Q: The target is a phage tail protein from Streptococcus mutans: MDFEKEINNWLNTVQNISDLSLSEKEKITNEGAKVFQKELAETTKRLHYSDSENPKEGHMADNVIVKKGENGTALVGFKGIHALKAMWLNDGTKKIKADHFVTNLQNSDEVKQKVFEAEKEIYDQIIERRGNAINN

The starting minibinder is: MDLTLEDIEEFLESDEVFDYFVVDENGKFPAFYDADGEEMTREEIIKAFMRANGLDPDDEEEYEEVEELFEELALQ

In silico complex, binder last:
């Protein structure tokens, strides 16, 4: 079974379904985003968690957020100082060797599968609810 | 140079830079946005900070000093 091909077909299906409402798309992507949020927080805690982080701002790993994007998309990321830290650490500088901790997670087949499964579960619930409403 | 890590922290919390970024099927991460909603590069962020603090963003020596300060912040 080619999981990457199935995931890509699913993503194309969700993006091209014109009869889903904005609210329905947001429910789907929000559940996927919560899965990625958890994976990113766990990865950040394993790789970039230290006592030298500014206690006023807190730890990067504790500041992973989910936000609504445009057209039913969802955004996962860091806020403020933590976003800057993540960018510098992920991409590297003259003095910081890039570890690509965010982009490696985005490209992880395991994480993509977990996100896909969460989104598909919500999509199936929406379609089942619509089927029930029509028959009633 | 008189600028500190706290000055960078205050800048990143200001209205001058939107600090949300996009991680979606388009794969851009992390990203900053300016007040007009346009994505900012790392260079554009540093230069915006320099302008806000009266430094010349085209001065290579000052730019490198600010860049080192940003690196210090990232390593906290």
């Amino acid at each position: 079974m080619d999981f990457e091909k199935e995931i890509n077909n699913w993503l194309n299906t969700v993006q091209n379904i014109s009869d889903l409402s904005l609210s329905e798309k947001e429910k789907i992507t929000n559940e996927g985003a919560k899965v990625f949020q958890k994976e990113l927080a766990e990865t950040t805690k394993r790789l970039h968690y230290s006592d030298s982080e500014n206690p006023k701002e807190g730890h990067m790993a504790d500041n992973v957020i989910v936000k609504k994007g445009e057209n039913g998309t969802a955004l996962v990321g860091f806020k403020g100082i933590h976003a800057l830290k993540a960018m510098w650490l992920n991409d590297g500088t003259k003095k910081i060797k890039a570890d690509h901790f965010v982009t490696n997670l985005q490209n992880s087949d395991e994480v993509k599968q977990k996100v896909f499964e969460a989104e598909k579960e919500i999509y199936d619930q929406i379609i089942e609810r619509r089927g029930n409403a029509i028959n009633n | 140079m008189d600028l500190t890590l706290e000055d960078i922290e205050e800048f990143l919390e200001s209205d001058e830079v939107f600090d949300y970024f996009v991680v979606d099927e388009n794969g851009k991460f992390p990203a900053f946005y300016d007040a007009d909603g346009e994505e900012m590069t790392r260079e554009e962020i540093i230069k915006a900070f320099m302008r806000a603090n009266g430094l010349d963003p085209d001065d290579e020596e000052e730019y490198e000093e600010v860049e080192e300060l940003f690196e210090e912040l990232a390593l906290q």

A: Every structure and every change in binding described here is computed, not measured.

Q: Is the binder variant p.Glu9Ile/p.Asp19Ala worth pursuing?

A: Yes, it is predicted to bind better, and it becomes the reference, the design that further swaps build on. In the binder's first helix, Glu9 hydrogen-bonds to target Asn54 but sits near the negative Glu57. Ile9 gives up that bond and rests against target Glu57 and Ile81. In the first strand, Ala19 turns a glancing contact with target Gly80 into a backbone hydrogen bond. Less charge repulsion may help, though neither swap is tested alone.

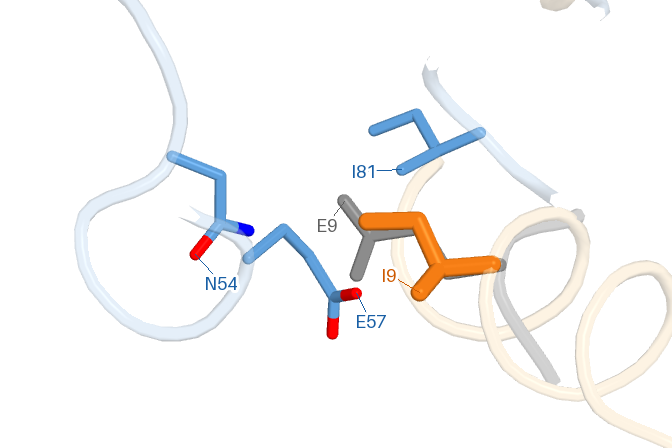
The p.Glu9Ile swap beside target Asn54, Glu57 and Ile81, with the old side chain gray, the new one orange and target residues blue. Dashes in these pictures mark polar contacts in a single prediction; the text counts only contacts that most of the models share.

Q: Is the binder improved by p.Phe29Asp/p.Phe70Arg?

A: It appears not; predicted binding worsens sharply. In the reference, loop residue Phe29 only grazes target Gln106, while Phe70, in the third helix, lies against target Leu84 and Trp88. The variant cannot be placed reliably, so a charge being unwelcome on that hydrophobic patch is only an inference.

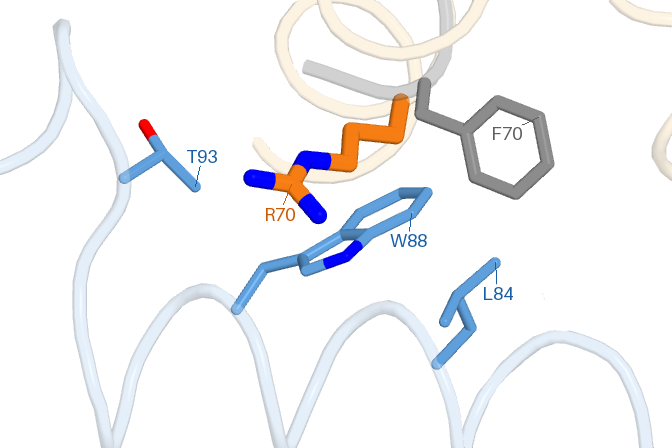
The p.Phe70Arg swap with target Leu84, Trp88 and Thr93.

Q: Is p.Leu12Phe/p.Arg42Gly likely to hurt the interaction?

A: Yes, a large loss is expected. In the first helix, Phe12 keeps target Leu84 and trades Gly80 for Ile81. In the second, Arg42 lies along target Met87 and Trp88 and bonds to the Gly92 backbone, whereas glycine hardly reaches Trp88. The binder shifts and sheds strand contacts, possibly for want of that long side chain.

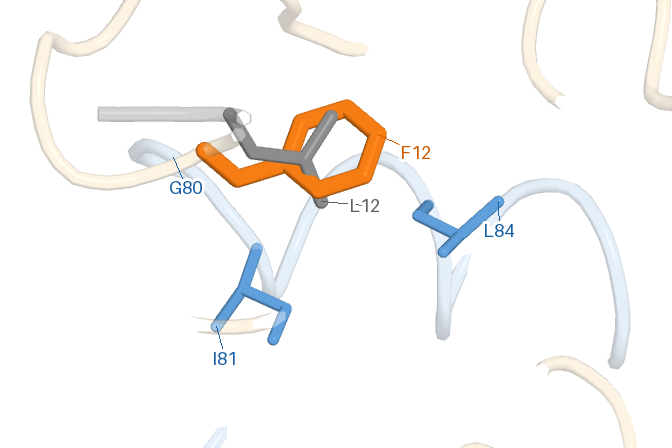
The p.Leu12Phe swap with target Gly80, Ile81 and Leu84.

Q: Would p.Leu12Gln/p.Phe29Leu bind more weakly than the reference, or more strongly?

A: More weakly, the model suggests. Gln12 keeps leucine's neighbors, adds target Ile81 and hydrogen-bonds to the Gly80 backbone, while binder position 29 still just brushes target Gln106. But the binder moves, and its Phe21 loses a backbone bond to target Phe78, which may outweigh the gains.

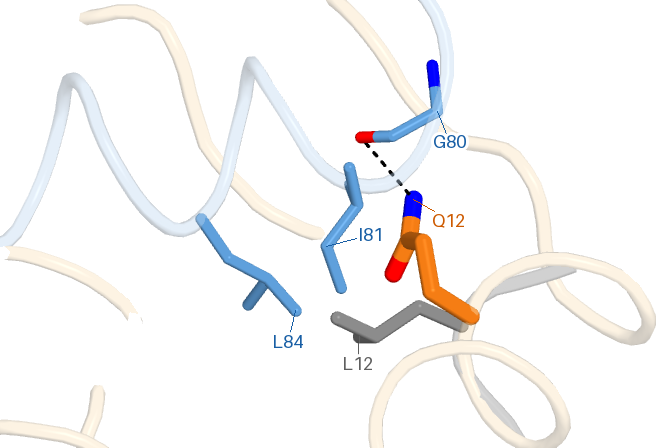
The p.Leu12Gln swap with target Gly80, Ile81 and Leu84.

Q: Is p.Arg42Lys worth pursuing for binding?

A: Yes, computed binding improves, and this step gives the new reference. Lysine retains arginine's contacts with target Met87, Trp88 and Gly92 and adds Thr93, while binder Ile45 gains target Trp88. Its slimmer tip may fit better while preserving the reach and positive charge.

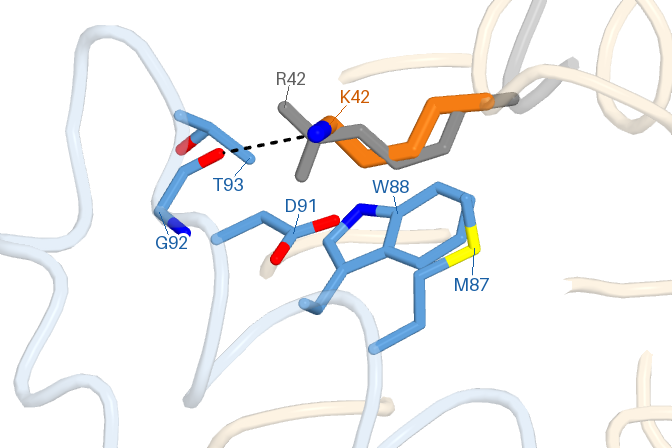
The p.Arg42Lys swap with target Met87, Trp88, Gly92 and Thr93.

Q: Does p.Val22Ala improve the binder?

A: It appears not; predicted binding is about the same, so the reference keeps Val22. This strand residue rests on target Leu75, whereas alanine only skims Leu75, Val76 and Gly77. That packing seems to contribute little.

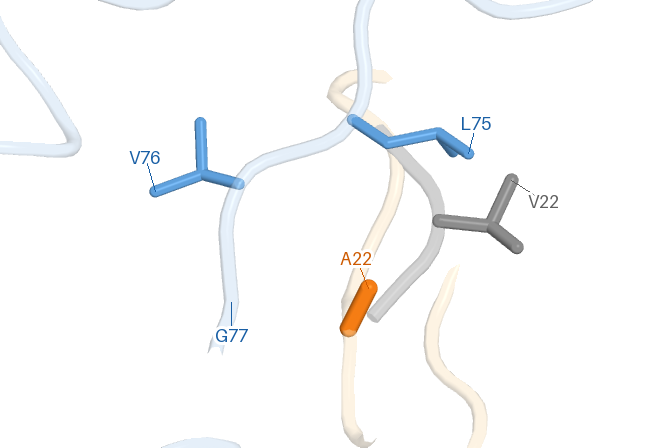
The p.Val22Ala swap near target Leu75, Val76 and Gly77, with the old binder laid onto the new pose.

Q: Is p.Phe32His/p.Glu67Met likely to harm binding?

A: Yes, severely, according to the prediction. Phe32, in the second strand, covers target Ala83, Leu84 and Met87; the more polar histidine leaves them and only grazes Asp91. In the third helix, Met67 reaches target Thr93, where glutamate has no steady partner. The binder shifts, and its Tyr20 loses target Ile65 and Lys67. Uncovering the hydrophobic patch is a plausible cause.

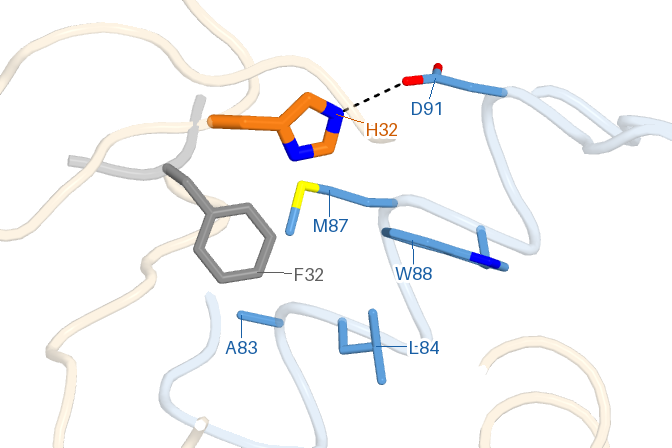
The p.Phe32His swap with target Ala83, Leu84, Met87 and Asp91.

Q: Would p.Tyr20Phe make binding weaker or stronger?

A: Weaker, in the model. Tyr20, in the first strand, lies against target Ile65 and Lys67; phenylalanine keeps Lys67 but exchanges Ile65 for Leu75. The missing hydroxyl has no identified hydrogen bond, so the contacts do not clearly explain the loss.

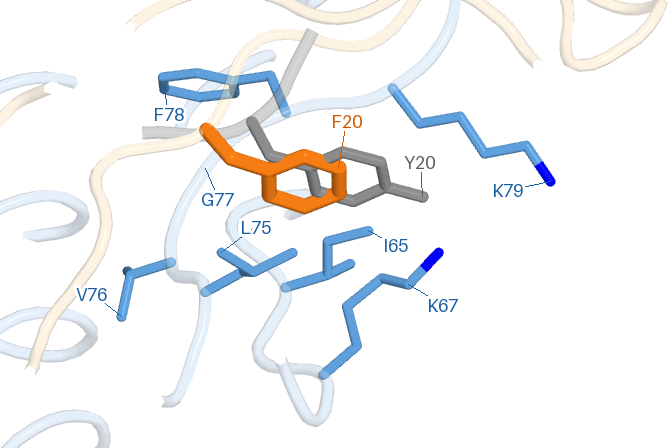
The p.Tyr20Phe swap with target Ile65, Lys67 and Leu75.

Q: Is p.Glu13Asn/p.Phe70Tyr worth taking forward?

A: No, it is predicted to bind worse. In a binder loop, Asn13 replaces a like-charge encounter with target Glu57 by hydrogen bonds to Glu57 and the Ile81 backbone. Tyr70 keeps phenylalanine's hold on target Leu84 and Trp88. These contacts look favorable and leave the result unexplained, although a hydroxyl can be costly to bury.

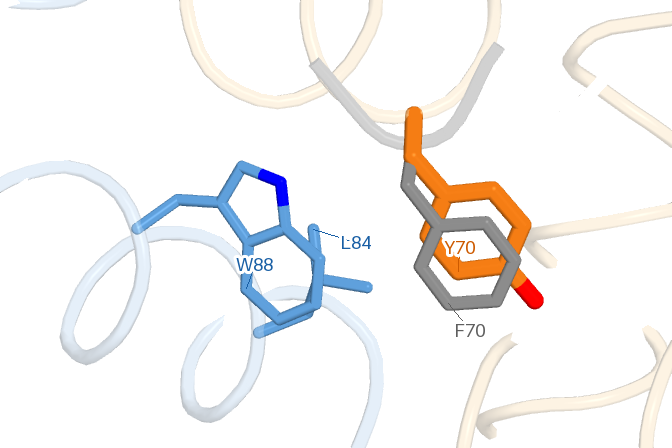
The p.Phe70Tyr swap with target Leu84 and Trp88.

Q: Is the reference improved by p.Lys42Pro?

A: It appears not; modelled binding is far worse, and no dependable pose emerges. Proline lacks lysine's reach toward target Met87, Trp88, Gly92 and Thr93, and it may also distort the binder's second helix.

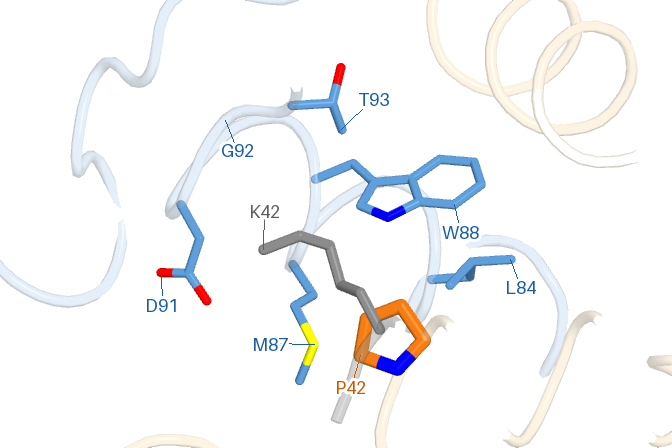
The p.Lys42Pro swap with target Met87, Trp88, Gly92 and Thr93.

Q: Would p.Leu12Gln/p.Gln76Trp hurt the interaction?

A: Yes, the predicted loss is large. Gln12 again adds a bond to the backbone of target Gly80. At the binder's last position, Trp76 replaces a backbone bond to target Lys85 with a bond to Ser52 and packing against Asn54. Meanwhile, the first strand loses contacts with target Phe36, Ile65 and Ala86. Both steps containing Gln12 loosen that strand, but neither isolates the swap.

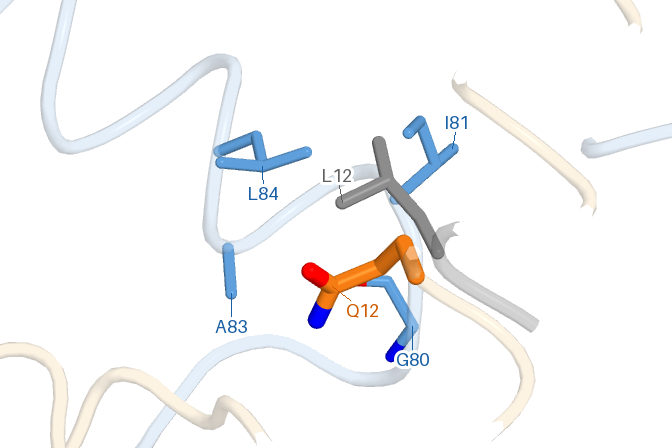
The p.Leu12Gln swap with target Gly80, Ile81, Ala83 and Leu84.

Q: Would p.Pro30Tyr/p.Lys42Glu be a weaker binder than the reference, or a stronger one?

A: Much weaker, by the prediction. In the loop, Tyr30 reaches target Met87, where proline has no lasting contact. Glu42 keeps target Met87 and hydrogen-bonds to Trp88, but loses Gly92 and Thr93. Binder positions 42, 45 and 46 all stop packing against target Trp88, and a hydrogen bond may be poor compensation for exposing that ring.

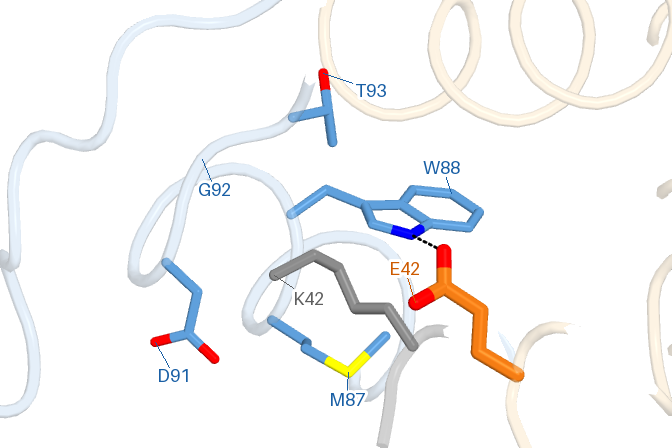
The p.Lys42Glu swap with target Met87, Trp88, Asp91, Gly92 and Thr93.

Q: Is the p.Glu71Phe variant worth pursuing?

A: No, it is expected to bind far worse. Glu71, in the third helix, hydrogen-bonds to target Thr93 and nestles against Thr93, Lys95 and Ile96. Phenylalanine's side chain cannot make that bond and may be too bulky, though the variant's pose is too uncertain to tell.

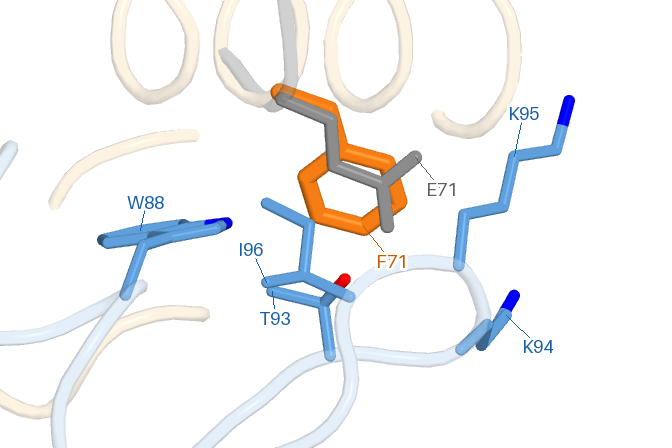
The p.Glu71Phe swap with target Thr93, Lys95 and Ile96.

Q: Does p.Val23Ile/p.Lys42Ala make a better binder?

A: It appears not; computed binding drops steeply. In the first strand, Ile23 keeps valine's contact with target Phe36 and adds Val76 and a backbone bond to Ala74. Ala42, however, retains only target Trp88 among lysine's partners, and binder Ile45 loses that ring. Given the other swaps at position 42, shortening lysine is the likelier cause.

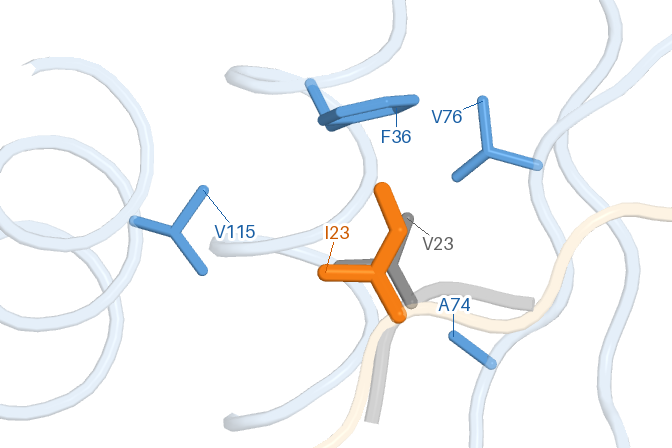
The p.Val23Ile swap with target Phe36, Ala74, Val76 and Val115.

Q: Is p.Glu67Asp/p.Phe70Leu likely to damage the interaction?

A: Yes, the model predicts a heavy loss and finds no trustworthy placement. Both swaps shrink third-helix side chains. Since Glu67 has no steady partner in the reference, the suspicion falls on leucine covering target Leu84 and Trp88 less well than an aromatic ring.

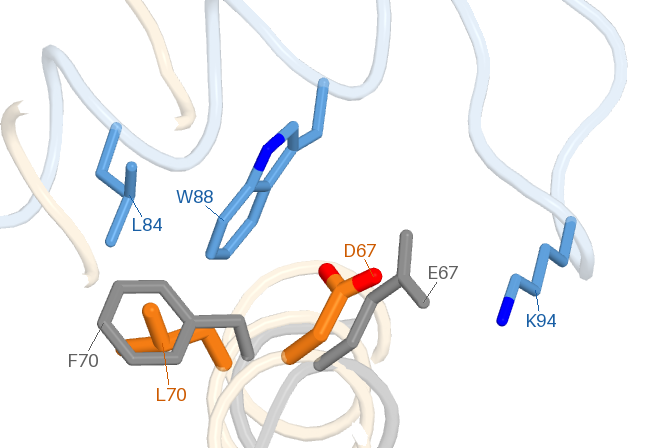
The p.Glu67Asp/p.Phe70Leu swaps with target Leu84, Trp88 and Lys94.

Q: Would p.Phe21Leu/p.Glu67Arg weaken binding or strengthen it?

A: It is predicted to weaken it greatly. Phe21, in the first strand, sits among target Phe78, Ala86 and Val102; leucine instead meets Phe36 and makes a backbone bond with Val76. Binder position 67 has no stable contact before or after, so the lost ring probably matters more.

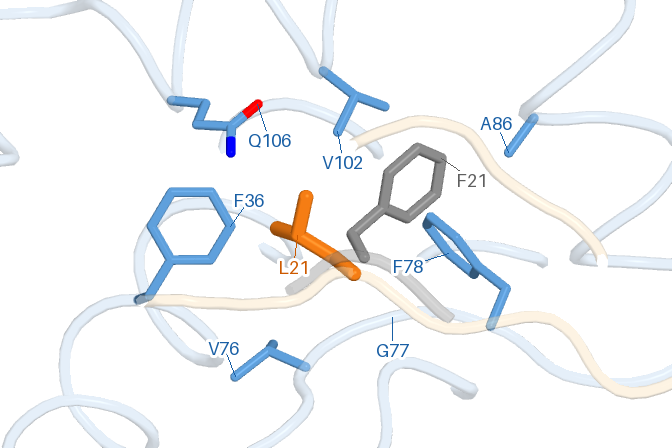
The p.Phe21Leu swap with target Phe36, Val76, Phe78, Ala86 and Val102.

Q: Is p.Val23Phe/p.Phe29Pro worth pursuing?

A: Yes, predicted binding is better, and both swaps enter the reference. Phe23 keeps target Phe36, adds Val76 and Val115, and pairs its backbone with Val76. Pro29 gives up phenylalanine's contact, by now with target Thr103, and merely brushes Gln106. Binder Phe18 and Tyr20 gain backbone bonds to target Gly80 and Phe78, respectively, and Tyr20 moves from target Ile65 and Lys67 to Ala83. The strand seems to settle into a new register, though neither swap can take sole credit.

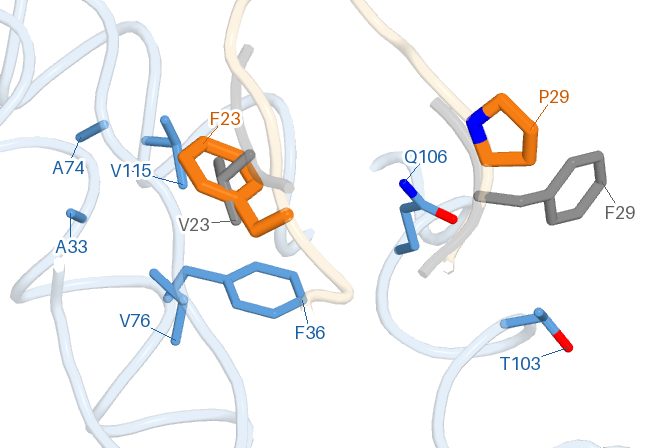
The p.Val23Phe/p.Phe29Pro swaps with target Phe36, Val76, Thr103, Gln106 and Val115.

Q: Which design comes out best overall?

A: The one carrying p.Glu9Ile/p.Asp19Ala/p.Val23Phe/p.Phe29Pro/p.Arg42Lys. It is predicted to bind far better than the start, with a confidently modelled interface.

Its sequence is: MDLTLEDIIEFLESDEVFAYFVFDENGKPPAFYDADGEEMTKEEIIKAFMRANGLDPDDEEEYEEVEELFEELALQ

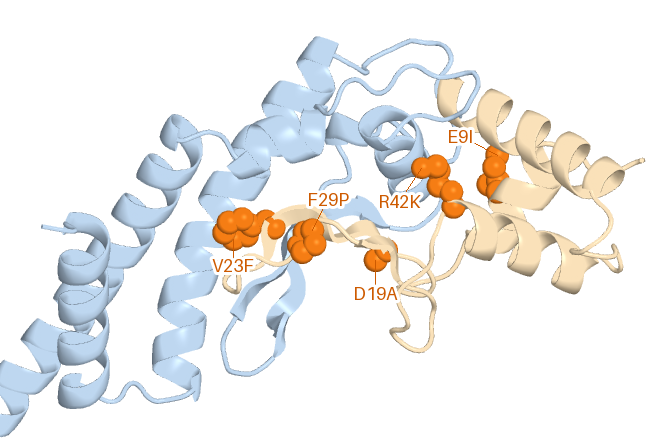
The whole final complex, with the target pale blue, the binder pale orange and side chains that differ from the start as orange spheres.

Q: What does this target want from a binder?

A: The predictions favor backbone pairing along target Val76, Phe78 and Gly80, supported by aromatic side chains on the binder's first strand. In the best design, Tyr20 meets target Ala83, Ala86 and Met87, Phe21 meets target Ile65, Lys67 and Leu75, and Phe23 meets target Phe36, Val76 and Val115.

They also favor hydrophobic cover over target Ile81, Leu84, Met87 and Trp88, supplied by binder Ile9, Leu12, Phe32, Ile45, Ile46 and Phe70. Beside that patch, long polar side chains both pack and hydrogen-bond: lysine at binder position 42 reaches target Gly92, and glutamate at 71 reaches target Thr93.

Single swaps argue against phenylalanine at binder positions 20 or 71 and proline at 42. With less certainty, paired swaps argue against small or acidic residues at 42 and against replacing Leu12, Phe21, Phe32 or Phe70. Extra hydrogen bonds are not favored when they come at the cost of the strand's contacts or the packing around target Trp88.